Mutating an antibody Fv against major sperm protein

The target is major sperm protein from Rhabditida, possibly a single domain of it: MSERNFQLNAQPRDKLIFSGDLNGETSATLHLTNRSDSRQAFKVKCTRNDIFKIRPAAGILDFGQSVDVIITFKPKSDYTPQSDRHHIGVYHIPAPEGSTCTGAWAEHYGPPQGEVRIKVFFEK

The starting antibody Fv is: VH: QVQLVQSGAEVKKPGASVKVSCKAFGYTFTESYIHWVRQAPGQGLEWVGWIDAEDGDTRYAQKFQGRVTMTRDTSISTAYMELSRLRSDDTAVYYCARQGFWSPDPMGSWGQGTMVTVSS VL: DIQMTQSPSSVSASVGDRVTIACQASQYISIFLNWYQQRPGKAPQLLIYAATNLASGVPSRFSGSGSGTDFTLTINSLQPEDFATYYCQQYYRTPRTFGGGTKLEIK

The two are predicted to dock like this:
């Protein structure tokens, strides 16, 4: 339902790939652009907060603005990286002019205006 | 007006260590990554690594793993890079550069550079 | 690691000329490519991010294009201050890696 309502551009759109030495911290970049006709508040979430760190995890994008979201894989001794077991969720809602990101989300009820899920892959 | 101000030039002998500082002004220091990039005389740019100023997490390029330590002191908005067991081929200008969490322009602000000379 | 290859390594041009500089990634990097300008004795300055976006304060005579593995920096109507060395840099993944540089000289 909400993926066809997704009004940001996400790069990558399909897969977020972590590679290199997966025994150390590895980061990947997700680029978000507001292609909608209004100011948007966004959130970025992951399936496991203990192995993924997201910077920034939320923010405001005015029309046409972009942000780079850095997702960092944090290795754990009891976890073996497995492709297609996790996703990064991107969610957005309209942000009234002058509102903060926190304020816009706090006043929003129900599902987000749009969302997308980006699958996580690990490459040796 | 983002500004990064680095410590002064250093002359070191092989086998010594050097610690370069990078003090940040004009933004919330903890909402950024600080990159370290070096440039040997007449050569190109080489990424050394970065530190997440919020939580102190680091990532280093493989060739520096085991010789570099990046730290920060959030109370004085300062990042540090320490390079140990110096060799003559570590002679370079060392730059810090900011990547803000909210900034649309990654690595958009650079320090002035710190010349580190390693000679016997 | 993702290797970045720039061409040419140097180019001679005159004020008013149009110059293009190529950058090729050894593997797919989507749009995650920066261009920097470095004048002699100065720190690098960001020109272009995300392959095509001008950094704040950068003149519109600079433009970037490309995605995937092949990227181009174009400078239209060169000015005296544009004679410098230019570097591409990927930020798709860590470690960050730079191209070898392209020195733009006065003909």
């Amino acid at each position: 339902m909400s993926e066809r309502n997704f009004q940001l551009n996400a790069q990558p759109r399909d897969k977020l790939i972590f590679s290199g030495d997966l025994n150390g911290e590895t980061s990947a970049t997700l680029h978000l652009t507001n292609r909608s006709d209004s100011r948007q508040a966004f959130k970025v979430k992951c399936t496991r907060n203990d192995i993924f760190k997201i910077r920034p995890a939320a923010g405001i994008l005015d029309f046409g603005q972009s942000v780079d979201v850095i997702i960092t894989f944090k290795p754990k001794s009891d976890y073996t990286p497995q492709s297609d077991r996790h996703h990064i969720g991107v969610y957005h809602i309209p942000a009234p002019e002058g509102s903060t990101c926190t304020g816009a989300w706090a006043e929003h009820y129900g599902p987000p205006q749009g969302e997308v899920r980006i699958k996580v892959f690990f490459e040796k | 007006q983002v500004q990064l101000v680095q410590s002064g030039a250093e002359v070191k002998k092989p086998g010594a260590s050097v610690k370069v500082s990078c003090k940040a002004f004009g933004y919330t220091f903890t909402e950024s990554y600080i990159h370290w990039v070096r440039q040997a005389p007449g050569q190109g740019l080489e990424w050394v690594g970065w530190i997440d100023a919020e939580d102190g997490d680091t990532r280093y390029a493989q060739k520096f793993q085991g010789r570099v330590t990046m730290t920060r002191d959030t109370s004085i908005s300062t990042a540090y890079m320490e390079l140990s067991r110096l060799r003559s081929d570590d002679t370079a200008v060392y730059y810090c550069a900011r990547q803000g969490f909210w900034s649309p322009d990654p690595m958009g602000s650079w320090g002035q550079g710190t010349m580190v000379t390693v000679s016997s | 690691d993702i290797q970045m290859t720039q061409s040419p390594s140097s180019v001679s041009a005159s004020v008013g000329d149009r110059v293009t500089i190529a950058c090729q990634a050894s593997q797919y990097i989507s749009i995650f490519l920066n261009w920097y300008q470095q004048r002699p004795g100065k720190a690098p300055q960001l020109l272009i991010y995300a392959a095509t976006n001008l950094a704040s304060g950068v003149p519109s005579r600079f433009s970037g294009s490309g995605s995937g593995t092949d990227f181009t920096l174009t400078i239209n109507s060169l000015q005296p201050e544009d004679f410098a060395t230019y570097y591409c840099q990927q930020y798709y993944r860590t470690p960050r890696t730079f191209g070898g540089g392209t020195k733009l000289e006065i003909k």

Antibody residues carry the prefix VH or VL, target residues carry none, and numbering runs sequentially along each chain. On one side of the site, acidic residues of CDR-H2 meet the target's basic K53, R55 and K74, while VH Y33 and VH W50 rest on I70. On the other, CDR-L3 hydrogen-bonds along the strand bearing S27 and T29, and CDR-L1 covers Q11 and H31. The structures are computed, so every effect on binding is a prediction rather than a measurement. The starting design is the first running best.

1. VL I31 lies against Q11 and H31, and VL T94 hydrogen-bonds to the backbone of S27. What does VL I31N + VL T94S do? Prediction: The mutant is expected to be a much weaker binder and has no reliable placement on the target. Both mutations remove nonpolar surface, which may loosen the fit, but this pair cannot show which matters more.

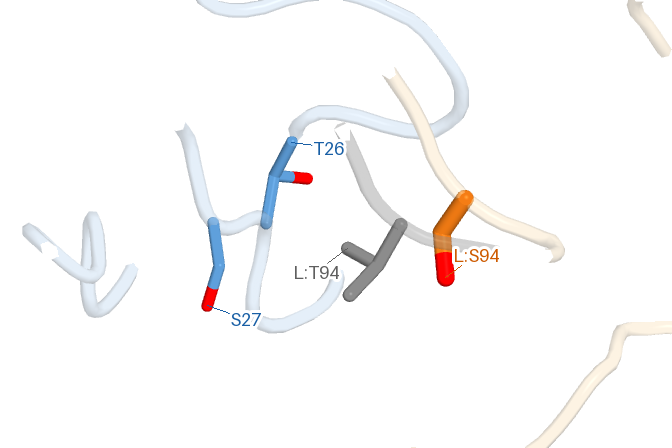
VL T94S is shown beside T26 and S27, with the old side chain gray, the new one orange and target residues blue. In every panel, a dashed line is a polar contact in that particular model; the text counts only contacts that most of the models share.

2. VH M107, in CDR-H3, makes no lasting contact with the target. How does VH M107S fare? Prediction: It comes out far behind, with no dependable bound structure. Target contacts do not explain this. The methionine may support the loop from within the antibody in a way that a small, polar serine cannot.

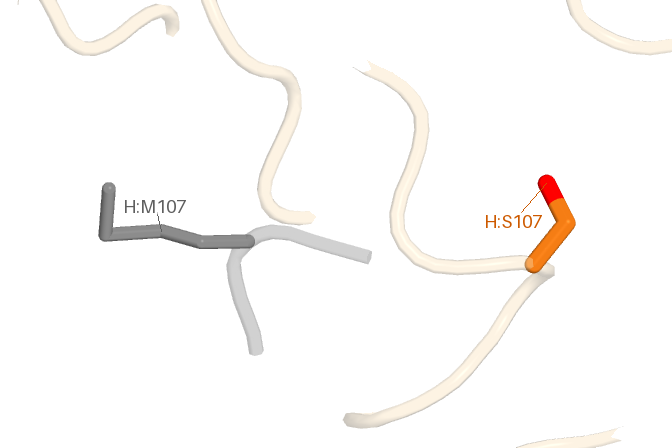
VH M107S is shown with no target residue near enough to draw.

3. VH E54 forms a salt bridge with R55, and VH F101 rests on R55 and P56. What follows from VH E54D + VH F101L? Prediction: Binding is expected to stay about the same, and the mutant is not kept. VH D54 only grazes R55, VH L101 retains R55 but not P56, and VH D55 loses its bridge to R55. New backbone hydrogen bonds from VH T30 to R55 and VL Y92 to T29, with VH W102 now against V67, may offset those losses.

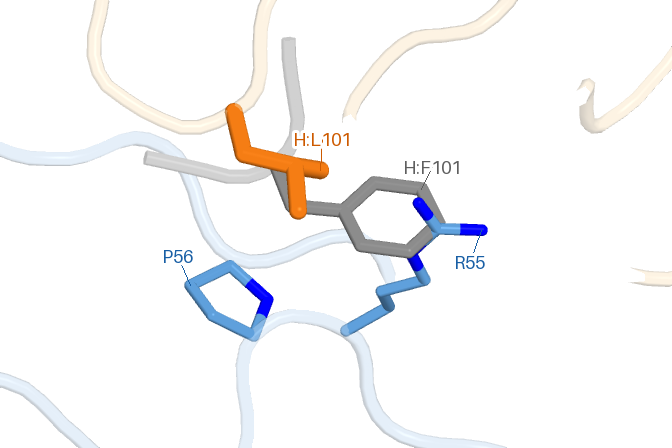
VH F101L is shown with R55 and P56.

4. VH D57 makes salt bridges with K53 and K74 but also sits against the like-charged E25. How does VH D57Y change the balance? Prediction: The result is a large predicted loss, and the binding geometry becomes uncertain. Pairing with the lysines probably outweighs any repulsion from E25, and the bulky ring may also fit poorly.

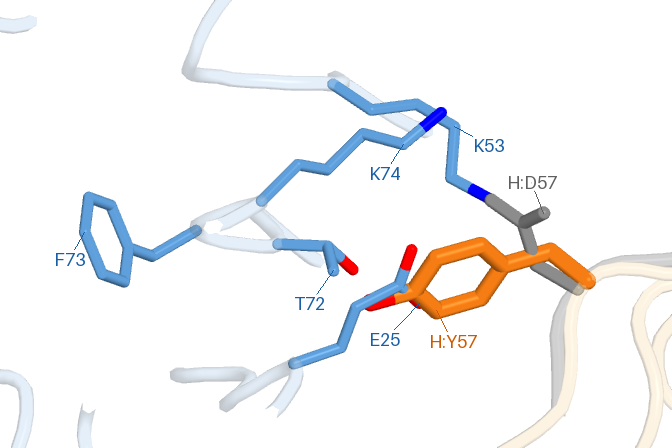
VH D57Y is shown among E25, K53, T72, F73 and K74.

5. VH F101 contacts R55 and P56, VH S103 has no regular partner on the target, and VL I31 contacts Q11 and H31. What comes of VH F101L + VH S103K + VL I31F? Prediction: The combination is predicted to improve binding and becomes the running best. VH L101 stays on R55, VH K103 brushes Q65 and S66, and VL F31 covers Q11 and H31. The backbone bonds seen in mutant 3 reappear and VL R93 settles against A28, while VH D55 loses its R55 bridge and VL Y91 its packing with T29. The broad ring of VL F31 may suit the flat amide and imidazole groups it faces, though no mutation here can be credited alone.

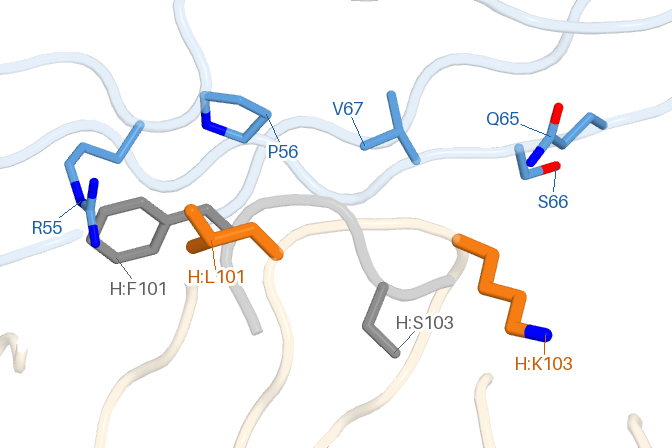
VH F101L and VH S103K are shown with R55, P56, Q65, S66 and V67.

6. In the running best, VH P104 nestles against H31 and S66. What is the effect of VH P104G? Prediction: It is predicted to impair binding severely, leaving no well-defined complex. Glycine removes the ring and frees the backbone, so both the packing surface and the shape of CDR-H3 may suffer.

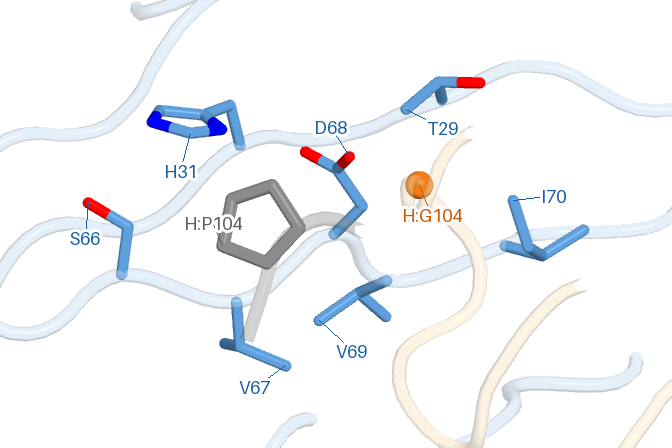
VH P104G is shown near H31, S66, V67 and D68.

7. VH P104 meets H31 and S66, VL F32 lies over Q11, T29 and H31, and VL R96 just reaches T29 and I70. Where does VH P104H + VL F32N + VL R96L land? Prediction: It falls far behind, without a trustworthy bound arrangement. Losing the rigid proline or the aromatic cover of VL F32 could account for this, as could losing the arginine, and their shares cannot be separated.

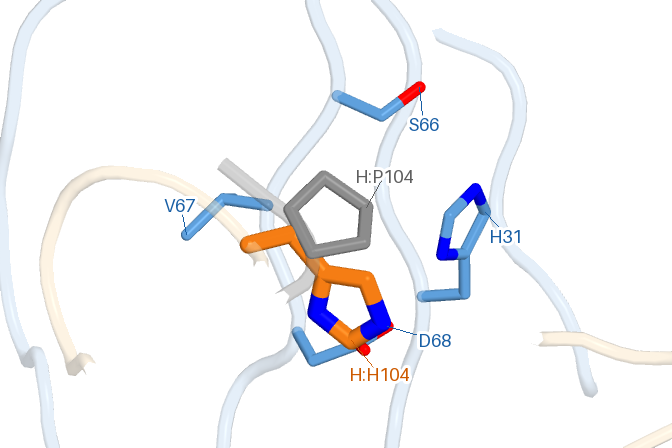
VH P104H is shown with H31, S66, V67 and D68.

8. VH K103 has only glancing contact with Q65 and S66. What happens with VH K103P? Prediction: A much weaker binder is expected, and its position on the target is unresolved. Such light contacts hardly explain the loss. A proline directly before VH P104 may restrict the loop to an unsuitable shape.

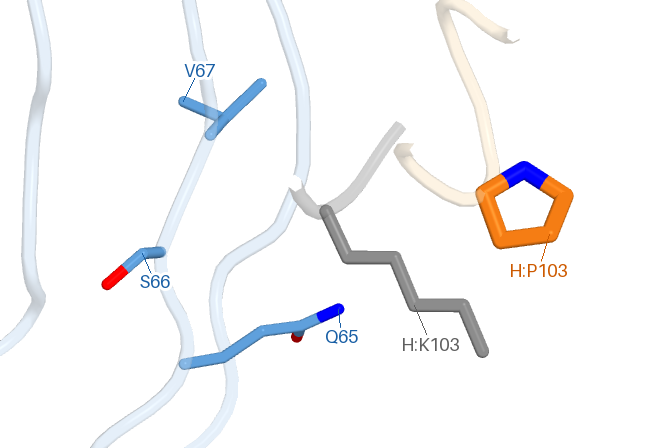
VH K103P is shown beside Q65, S66 and V67.

9. VH W102 leans on P56 and G59, while VH K103 skims Q65 and S66. How does VH W102D + VH K103P compare with the running best? Prediction: It comes out behind, though by less than VH K103P alone. Neither new residue holds a contact with the target. The cost of the proline therefore seems to depend on its neighbor, perhaps because the loop accommodates it more easily beside a small aspartate.

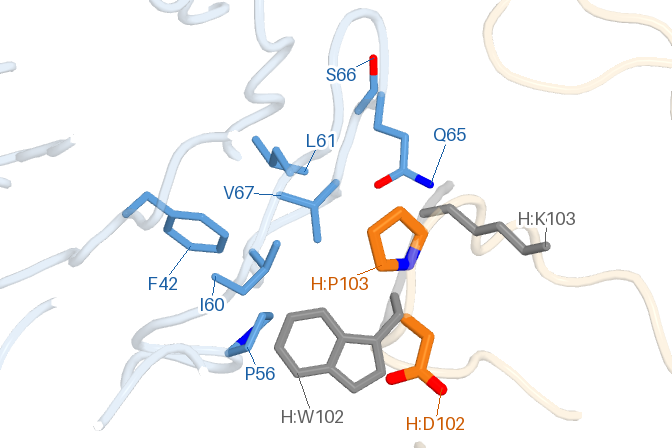
VH W102D and VH K103P are shown with target residues including P56, Q65, S66 and V67.

10. VL T94 sits against S27 and hydrogen-bonds to its backbone through both main chain and side chain. What does VL T94S do by itself? Prediction: This small change brings a large predicted loss, with no credible binding geometry. Serine keeps the hydroxyl, so threonine's methyl group probably supplies packing or holds that hydroxyl in position. The same mutation may have contributed to the outcome of mutant 1.

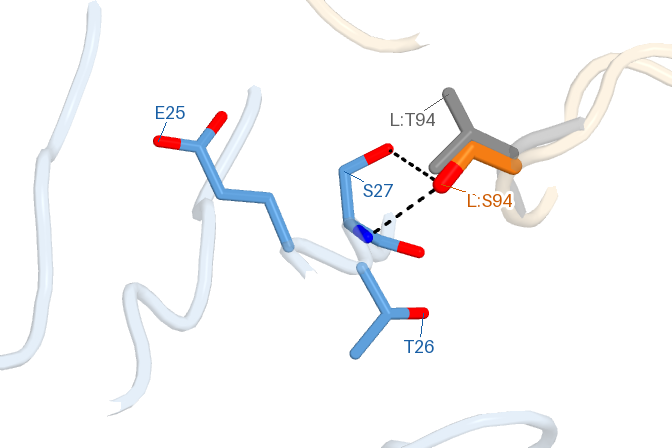
VL T94S is shown with E25, T26 and S27.

11. VH D55 forms a salt bridge with K53. What results from VH D55S? Prediction: The mutant is expected to be a weaker binder. VH S55 still reaches K53, now through a hydrogen bond. A neutral hydroxyl is probably a poorer partner than a carboxylate for this basic patch.

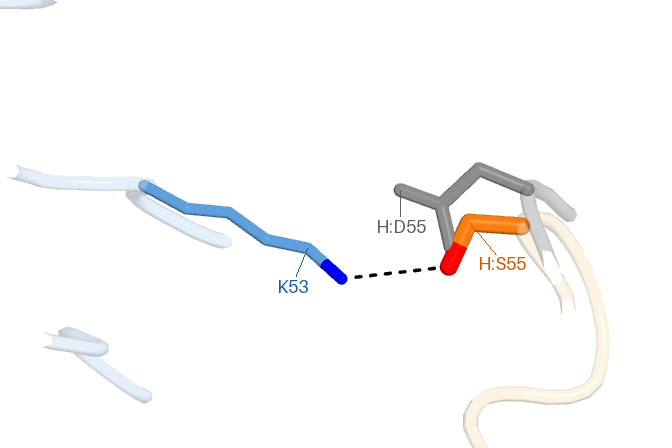
VH D55S is shown next to K53.

12. VH L101 rests against R55. How does VH L101A turn out? Prediction: Binding is predicted to be greatly impaired, and no clear bound position emerges. Phenylalanine and leucine both reach R55, whose long side chain offers nonpolar surface as well as charge. Alanine is probably too short to use it.

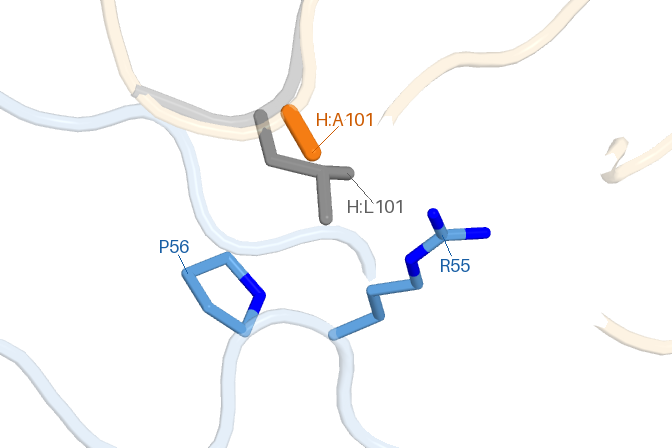
VH L101A is shown with R55 and P56.

13. VH D52 forms salt bridges with K53 and R55, and VL R96 lightly contacts T29 and I70. What should be expected of VH D52N + VL R96Y? Prediction: The pair comes out far behind and cannot be placed reliably. Asparagine preserves the size of aspartate but removes its charge, a plausible cause, although the new tyrosine may also disturb the fit.

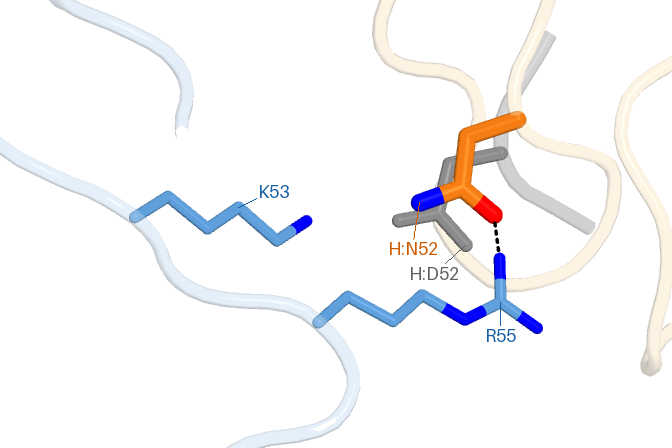
VH D52N is shown with K53 and R55.

14. VH Y33 lies on I70, and VH D52 pairs with K53 and R55. What does VH Y33F + VH D52Y bring? Prediction: The predicted loss is large, and the complex is poorly defined. As in mutant 13, the charge of VH D52 is gone, which suggests that it matters. Neither mutant isolates it, however, and added bulk or the missing hydroxyl of VH Y33 could contribute here.

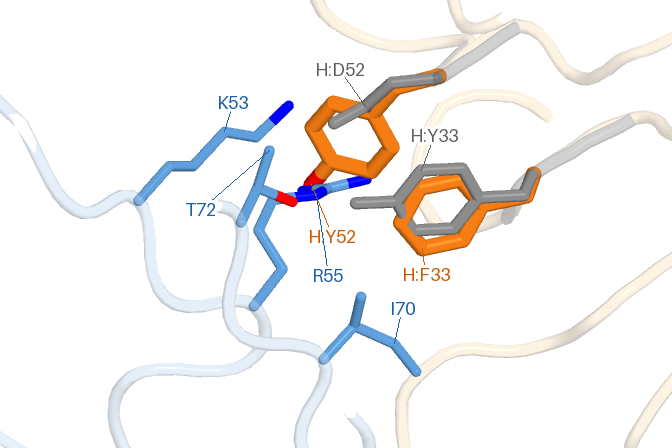
VH Y33F and VH D52Y are shown with K53, R55, I70 and T72.

15. VH W102 contacts P56 and G59, and VL S30 only grazes Q11. How does VH W102Q + VL S30N fare? Prediction: It is expected to be a stronger binder, and both mutations join the running best. VL N30 hydrogen-bonds to Q11, while VH Q102 gives up the tryptophan's packing and merely brushes S66 and V67. Asparagine's longer reach may help, and the tryptophan appears dispensable, but the individual effects are unknown.

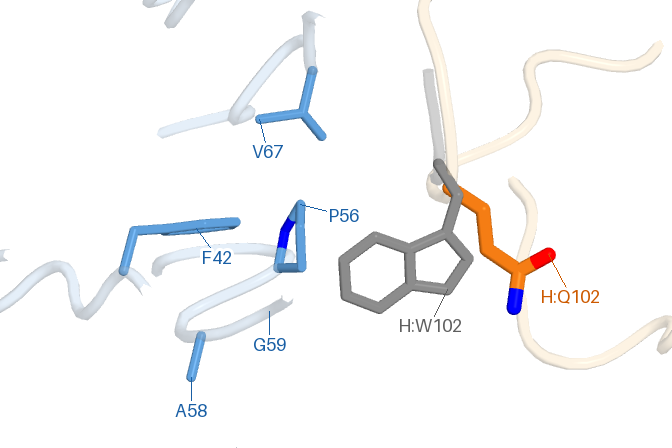
VH W102Q is shown with F42, P56, A58, G59 and V67.

16. VH R59 lies along E25 and hydrogen-bonds to its backbone. What does the charge reversal VH R59E do? Prediction: It gives a predicted gain and is carried into the running best. VH E59 fits against E25 and T26 and hydrogen-bonds to S27. VL T94 adds a hydrogen bond to T26, while VL Y92 loses the backbone bond to T29 gained earlier. The new bonds along this strand apparently outweigh placing a negative charge near E25.

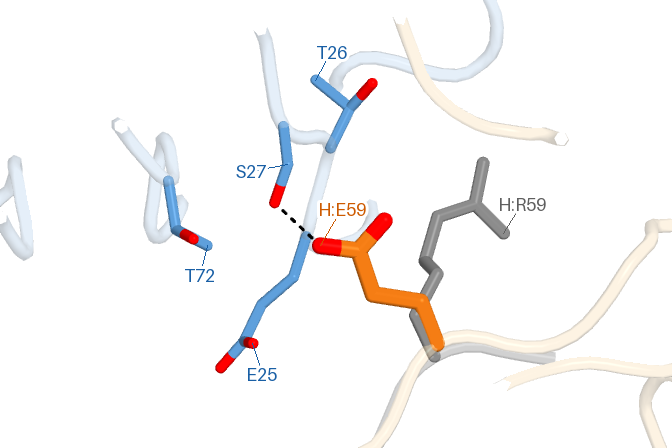
VH R59E is shown with E25, T26, S27 and T72.

17. VH P104 now sits on S66 and V67, and VL T94 hydrogen-bonds to T26 and the backbone of S27. What follows from VH P104Q + VL T94H? Prediction: The mutant comes out far behind, with no convincing bound structure, and is not kept. Either mutation could be responsible, since glutamine lacks proline's backbone restraint and histidine lacks threonine's compact, branched shape and hydroxyl.

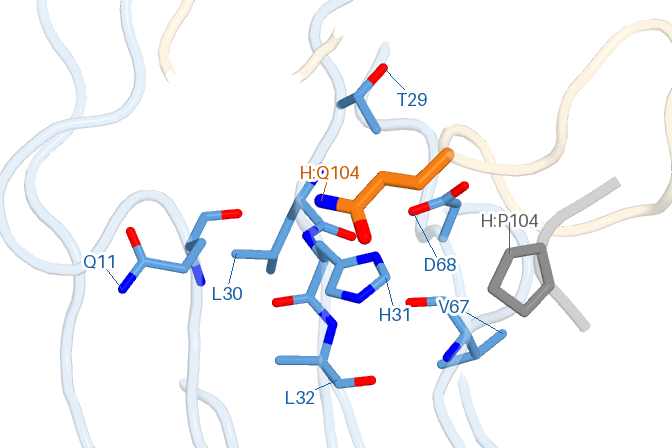
VH P104Q is shown near Q11, T29, H31, V67 and D68.

The overall best is mutant 16, which carries VH R59E + VH F101L + VH W102Q + VH S103K + VL S30N + VL I31F. It is predicted to bind far better than the starting design, and its interface is modeled with confidence. Its sequence is: VH: QVQLVQSGAEVKKPGASVKVSCKAFGYTFTESYIHWVRQAPGQGLEWVGWIDAEDGDTEYAQKFQGRVTMTRDTSISTAYMELSRLRSDDTAVYYCARQGLQKPDPMGSWGQGTMVTVSS VL: DIQMTQSPSSVSASVGDRVTIACQASQYINFFLNWYQQRPGKAPQLLIYAATNLASGVPSRFSGSGSGTDFTLTINSLQPEDFATYYCQQYYRTPRTFGGGTKLEIK

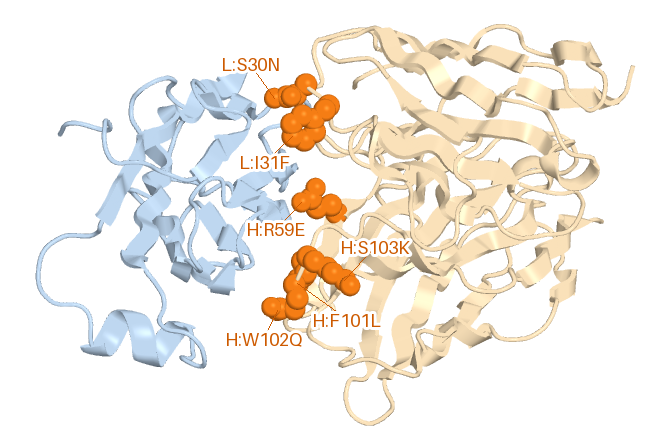
The final complex is shown with the target pale blue, the antibody pale orange and the side chains that differ from the start as orange spheres.

Against this target, the predictions favor an acidic CDR-H2, with aspartates at VH 52, 55 and 57 facing the K53, R55 and K74 patch, and a nonpolar side chain at VH 101 long enough to reach R55. Along the strand from T26 to T29, they favor backbone pairing with CDR-L3, threonine at VL 94 and a hydrogen-bonding glutamate at VH 59. Proline at VH 104 and methionine at VH 107 are worth keeping, probably for loop shape. Aromatic rings at VL 31 and 32 over Q11 and H31, an amide at VL 30, glutamine at VH 102 and lysine at VH 103 belong to the best design, though their support comes mainly from combined mutations. The predictions argue against neutralizing those aspartates, trimming VH 101 to alanine or VL 94 to serine, and placing proline at VH 103.